Nanobody substitutions against the chaperone SecB

The target is the protein-export chaperone SecB from Peptostreptococcus.

Target sequence: MESNSILEFRDYKVKGVIFKINENYEGNSVDLDFRMRSRYRFLNDNMNEFLTELNVEIFSNAEEKNYPFTMNLVVEGFFKVNSNNENIINDMVTKNSISILFPYVRSLVSTYTSNSNVNTLILPPINVLKLVEEN

Starting nanobody, numbered sequentially along the chain: QVQLVESGGGLVQPRGSLRLSCAASGFTSSIKLMSWYRQAPGKEREMVSTIFIKSGSTNYSDSVKGRFTISRDNAKNTVYLHMNSLKPEDTAVYYCNAIGVDPYPWGQGTQVTVSS

Modelled complex:
């Protein structure tokens, strides 16, 4: 299966990063609190170019919940699909683009945490982290 | 502003039928495809069915093929999910999604419960 061979990852950008240490954190281990939401949009009518945006929230409300930090980041990838098959296009948009972008999310999280006087956080694989969206 | 509103969920007996509706509003001319997803407790949200607005092409997950049908009413900017031969495994919150030039937020979903 070579589904990724028909999907070009053209560029990405970090649209925003918020990182805030919880100065009042009382240093026991915590379970990862991670939420990610995706949004997609086509850039043209023939659906061959699109944007995937990932909005990631880690340890939201750290002061209230006694997490070591709060982080929010938004990354956006620019993709081109080399197929006219609508089902392939939908799979590239809703599945493959996320798989391609997630390593960049992982890299950003590890970079910010490693440089920020907290224990470095390396996110596990996306299939372990996929949480059920409640709303 | 663009939004999606799901309706039509409820409690139904096994082998029963139900029709879900998803109404799109706002600037709807940019929508290229609409999909139904579902999410059972403790599971990932999964695709159920997709319809492409211009071509009318449809796609279904293997778990619902032959039992569910997606259709649309372009005059009302509404898609439907006709669910037949319902099973307890179909119990979930069902969400509508749209992808187009403008992004659509997920709606609140509609609960479908198939009694065991």
């Amino acid at each position: 299966m070579e589904s990724n061979s028909i999907l070009e990852f053209r560029d990405y950008k970090v649209k925003g990063v918020i990182f805030k240490i919880n100065e009042n954190y009382e240093g026991n281990s915590v379970d990862l609190d991670f939420r990610m939401r995706s949004r997609y949009r086509f850039l043209n009518d023939n659906m061959n170019e699109f944007l995937t945006e990932l909005n990631v929230e880690i340890f939201s409300n750290a002061e209230e919940k006694n997490y070591p930090f709060t982080m929010n980041l938004v990354v956006e990838g620019f993709f081109k699909v080399n197929s006219n098959n609508e089902n392939i296009i939908n799979d590239m948009v809703t599945k493959n683009s996320i798989s391609i972008l997630f390593p960049y999310v992982r890299s950003l999280v590890s970079t910010y945490t490693s440089n920020s006087n907290v224990n470095t956080l390396i996110l596990p694989p996306i299939n372990v982290l996929k949480l059920v969206e409640e709303n | 502003q663009v939004q999606l509103v799901e309706s039509g969920g409820g409690l139904v007996q096994p082998r029963g039928s139900l029709r879900l509706s998803c109404a799109a509003s706002g600037f709807t001319s940019s929508i290229k495809l609409m999909s139904w997803y579902r999410q059972a407790p403790g599971k990932e949200r999964e695709m159920v069915s997709t319809i492409f607005i211009k071509s009318g092409s449809t796609n279904y997950s293997d778990s619902v093929k032959g039992r569910f049908t997606i259709s649309r009413d372009n005059a009302k900017n509404t898609v439907y999910l006709h669910m037949n031969s319902l099973k307890p495994e179909d119990t979930a919150v069902y969400y509508c999604n749209a992808i187009g030039v403008d992004p659509y937020p997920w709606g609140q979903g509609t609960q479908v419960t198939v009694s065991s």

All structures and all gains or losses in binding described here are computed predictions, and none has been checked by experiment.

Round 1 makes the substitution V101L in the binder's CDR3, where valine only grazes target R41 and F42. The variant is a better predicted binder than the start and becomes the working design. L101 rests against target F42 and N44, so the longer side chain probably reaches surface that valine is too short to cover.

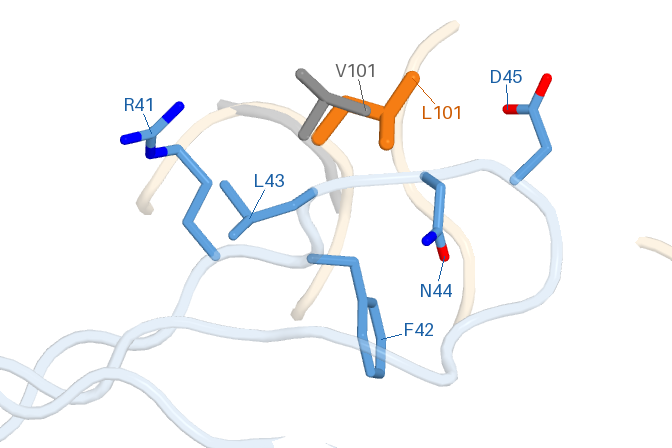
V101L beside target R41, F42, L43, N44 and D45, with the old side chain in gray, the new one in orange and target residues in blue. In every panel, a dashed line is a polar contact in that particular model; the text counts only contacts that most of the models share.

Round 2 tries S55E in CDR2, replacing a serine that hydrogen bonds to target E86. It scores far below the working design and is dropped. The complex can no longer be modelled reliably. A likely cause is that a hydroxyl able to donate a hydrogen bond to E86 gives way to a carboxylate that repels it.

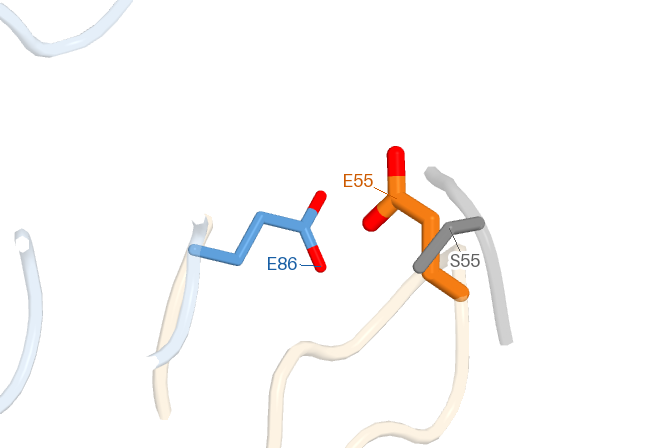
S55E next to target E86.

In round 3, S57R replaces another CDR2 serine hydrogen bonded to target E86. Predicted binding is essentially unchanged, and the working design keeps S57. The arginine makes only glancing contact with E86 and forms no salt bridge, which suggests both that the serine's bond is dispensable and that a nearby opposite charge is not enough for a gain.

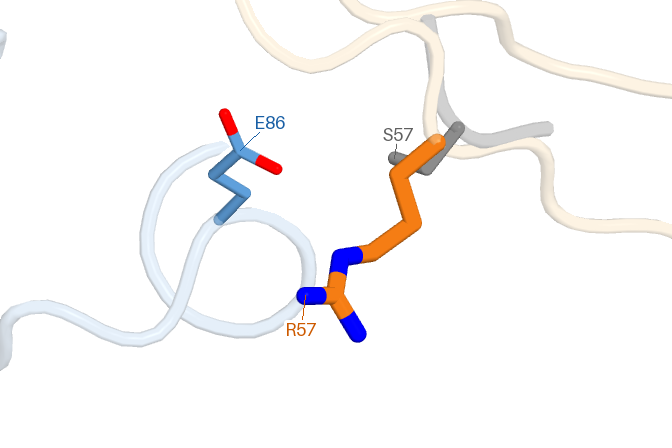
S57R next to target E86.

Round 4 tests K32E in CDR1. The lysine lies against target F42, D45 and M47 and forms a salt bridge with D45. The result is a much poorer predicted binder, so K32 stays. No dependable binding pose emerges, plausibly because the reversed charge puts two carboxylates close together.

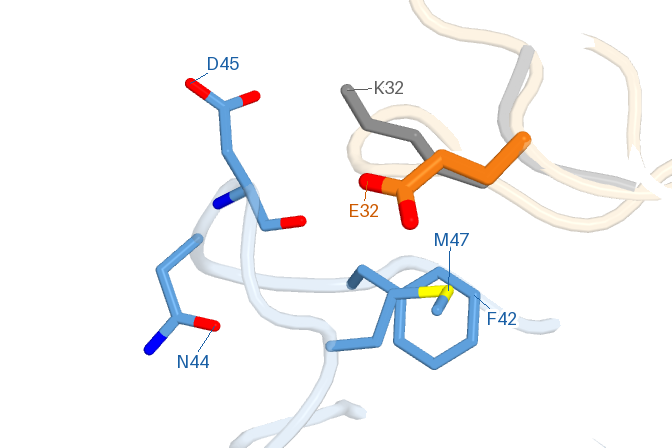
K32E, with the variant laid onto the earlier design's pose, near target F42, N44, D45 and M47.

Round 5 introduces G100D in CDR3, where the glycine backbone hydrogen bonds to the backbone of target F42. This variant falls far below the working design and is discarded. Its placement on SecB is uncertain. Backbone pairing brings two chains very close, and there may be no room for a side chain, or the loop may need a shape that glycine adopts most easily.

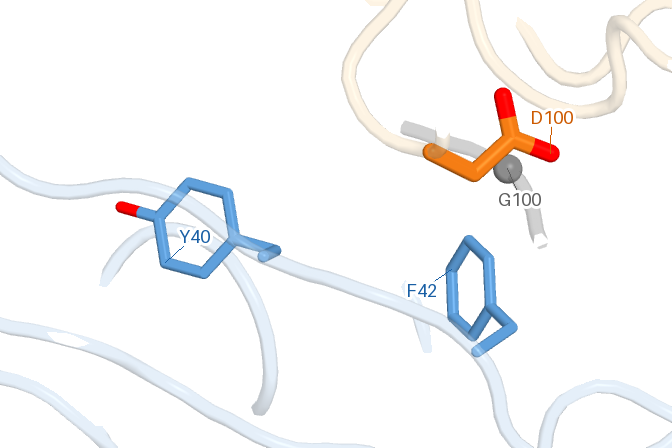
G100D beside target Y40 and F42.

Round 6 makes Y104R, at a CDR3 tyrosine with no consistent target contact. It is a poorer predicted binder and is not kept. R104 brushes target R39 and Y40, and binder W106 gains a contact with target E134. These contacts do not clearly explain the loss, though the aromatic ring may help to support the loop.

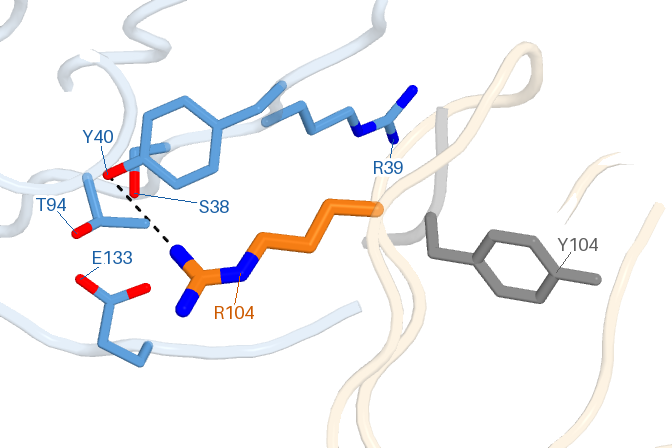
Y104R among target S38, R39, Y40, T94 and E133.

Round 7 tries P105D at the neighboring proline, which also lacks a lasting contact with SecB. The variant scores above the working design and replaces it, so V101L and P105D now go forward together. D105 forms a salt bridge with target R39, and binder Y95 picks up a hydrogen bond to target N135. The new charge pair is the simplest explanation, although removing proline may also let the backbone settle differently.

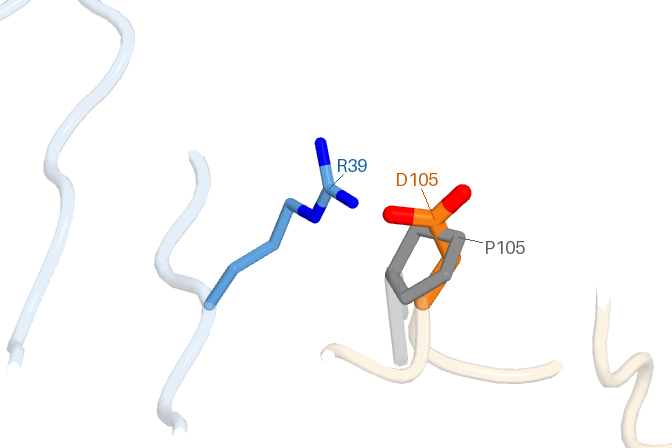
P105D next to target R39.

In round 8, I99V shortens a CDR3 side chain that sits against target Y40 and F42. The variant is a far poorer predicted binder, and I99 is retained. Valine still touches both rings, but other contacts disappear: binder L33 leaves target N90, binder F52 leaves target N87, and binder N59 loses its hydrogen bond to N87. Isoleucine's extra carbon may set how the nanobody sits, so that its removal is felt along the target's helix.

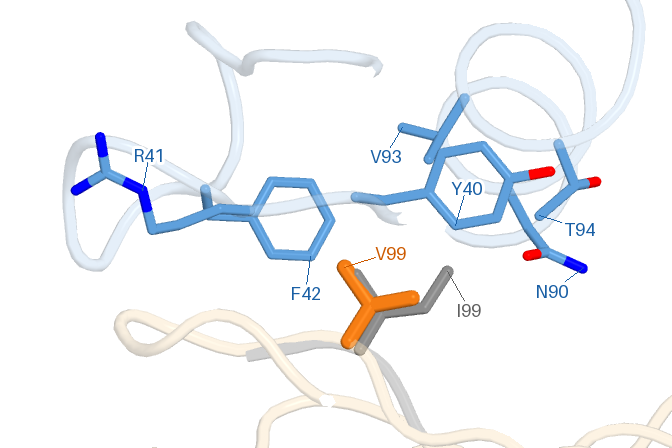
I99V among target Y40, R41, F42, N90, V93 and T94.

Round 9 tests P103W, at a CDR3 proline nestled against target R39 and R41. It scores far below the working design and is set aside. The prediction yields no trustworthy arrangement of the two proteins. Tryptophan can stack on arginine, but here it may be too bulky, or the loop may depend on proline's rigidity.

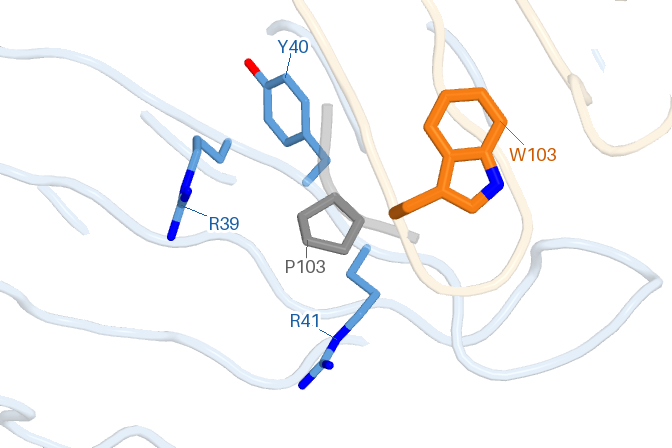
P103W beside target R39, Y40 and R41.

Round 10 combines F52L, S57T and G100S. Binder F52 contacts target E86 and N87, binder S57 hydrogen bonds to E86, and binder G100 pairs with the backbone of target F42. The combination is a much poorer predicted binder, and none of it is kept. With no reliable pose, the loss cannot be assigned to one substitution. G100S is a reasonable suspect after round 5, but losing the aromatic ring of F52 could matter too.

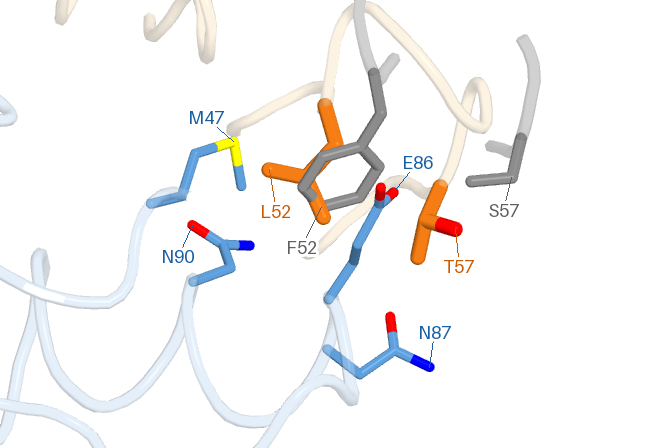
F52L and S57T near target M47, E86, N87 and N90.

Round 11 makes S35T, S55N and I99T together. Beforehand, binder S35 lightly touches target N90, S55 hydrogen bonds to target E86, and I99 lies on target Y40 and F42. The variant scores far below the working design and is dropped. It has no well-defined position on SecB. Threonine at 99 is smaller and more polar than isoleucine, so the loss fits round 8, though the other two substitutions may contribute.

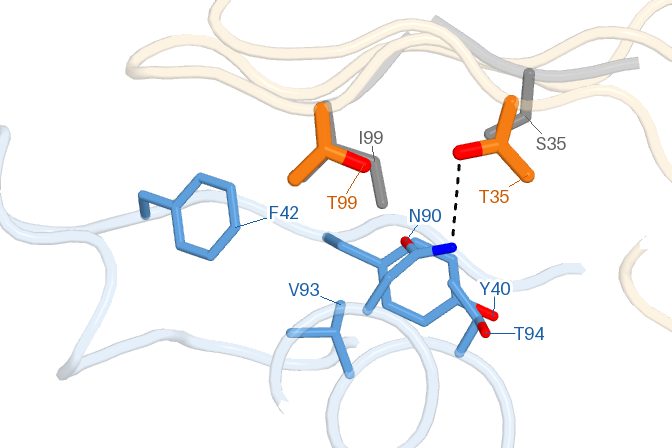
I99T and S35T near target Y40, F42, N90, V93 and T94.

Round 12 tries Y104D, at a tyrosine that now skims target R39 and Y40. This is a far poorer predicted binder, so Y104 stays. No credible complex is obtained, even though R39 might seem a natural partner for aspartate. Since both charges have now fared badly here, the position probably prefers an uncharged aromatic ring.

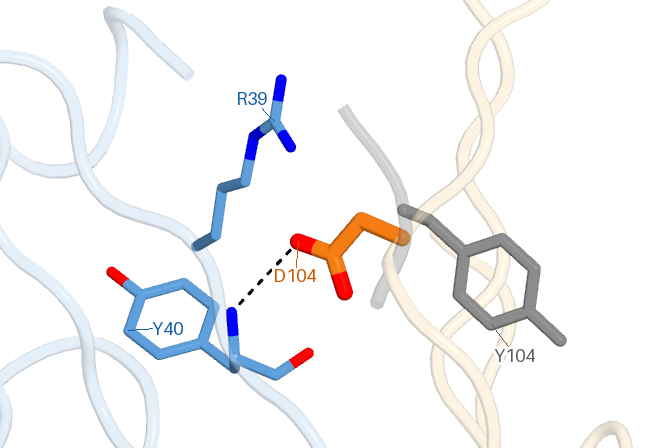
Y104D beside target R39 and Y40.

Round 13 combines N59R in CDR2 with N97L and Y104F in CDR3. Binder N59 touches and hydrogen bonds to target N87, while N97 has marginal contact with target Y40, and Y104 with target R39 and Y40. The variant scores above the working design, and all three substitutions are carried forward. R59 lies along N87, hydrogen bonds to its backbone and forms a salt bridge with target D91. L97 settles against Y40, while F104 remains as loosely engaged as the tyrosine. Binder F52 loses its contact with target N87, and binder Y95 its hydrogen bond to target N135. The added charge pair and nonpolar contact plausibly outweigh those losses, but no substitution is tested alone.

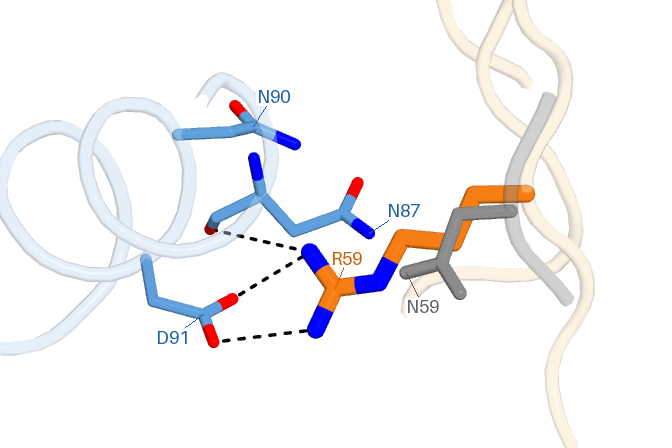
N59R beside target N87, N90 and D91.

In round 14, L101R replaces the leucine resting on target F42 and N44. The variant scores about level with the working design, which keeps L101. Arginine preserves both contacts, touches target L43, hydrogen bonds to its backbone and forms a salt bridge with target D45. Its long stem probably stands in for leucine, while the polar bonds may only repay the cost of taking charged groups out of water.

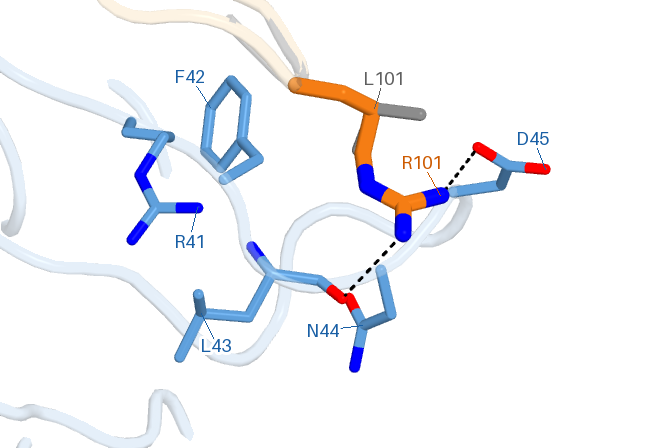
L101R beside target R41, F42, L43, N44 and D45.

Round 15 tests K32N, at the lysine that contacts target F42 and M47 and pairs with target D45. Predicted binding hardly moves, and K32 is retained. Asparagine keeps the F42 and M47 contacts, binder K54 takes over the salt bridge to D45, and binder L33 loses touch with target N90. That compensation may be why a neutral residue is tolerated, and it points to repulsion as the main problem with K32E.

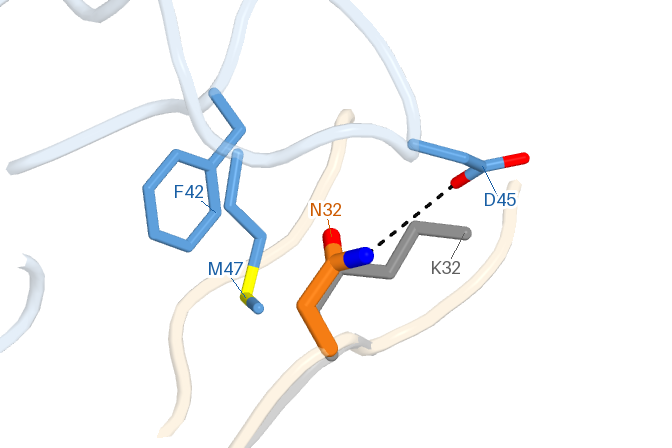
K32N near target F42, D45 and M47.

Round 16 combines S55R, I99V and F104K. Binder S55 hydrogen bonds to target E86, I99 sits against target Y40 and F42, and F104 grazes target R39 and Y40. The result is a much poorer predicted binder and is not adopted. R55 has only slight contact with E86, V99 still meets both rings, K104 brushes target S38, R39 and Y40, and binder T50 gains a hydrogen bond to target N90. I99V causes a large loss by itself in round 8 and could account for this one, although the missing serine bond and the charge at 104 may add to it.

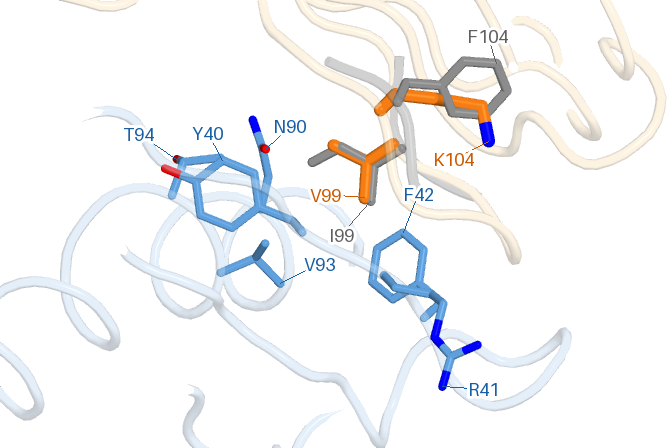
I99V and F104K among target Y40, R41, F42, N90, V93 and T94.

The best design overall is the working design from round 13, carrying N59R, N97L, V101L, Y104F and P105D. It is a far better predicted binder than the start, and its interface is modelled with confidence.

Final sequence: QVQLVESGGGLVQPRGSLRLSCAASGFTSSIKLMSWYRQAPGKEREMVSTIFIKSGSTRYSDSVKGRFTISRDNAKNTVYLHMNSLKPEDTAVYYCLAIGLDPFDWGQGTQVTVSS

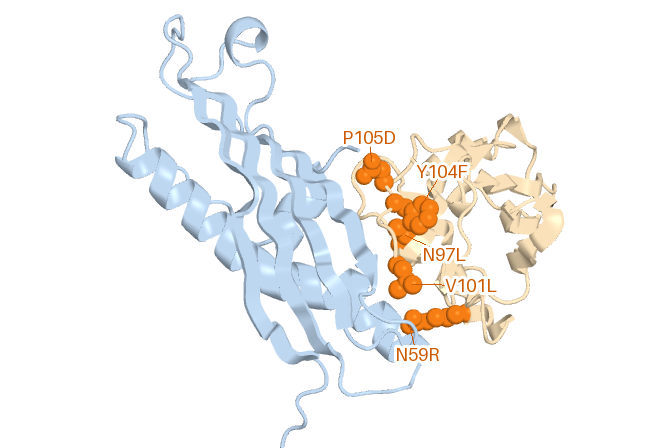
The whole final complex, with SecB in pale blue, the nanobody in pale orange and the side chains that differ from the start as orange spheres.

The predictions favor a binder that covers target Y40 and F42 with nonpolar side chains of the right size. In CDR3 this means isoleucine at 99, glycine at 100 for the backbone pairing, and a side chain longer than valine at 101, where leucine and arginine do about equally well. Binder L33 and L97 extend this cover, and P103 fits against target R39 and R41.

Around that core, they favor aspartate at binder 105 to pair with target R39, and serine at 55 to bond with target E86. Arginine at 59, reaching target D91, is favored as part of a set with L97 and F104. Binder position 32 accepts lysine or asparagine, and 57 accepts serine or arginine. The predictions argue against acidic residues at 32 and 55, which face target D45 and E86, and against a charge of either sign at 104, a smaller residue at 99, a side chain at 100 or tryptophan at 103.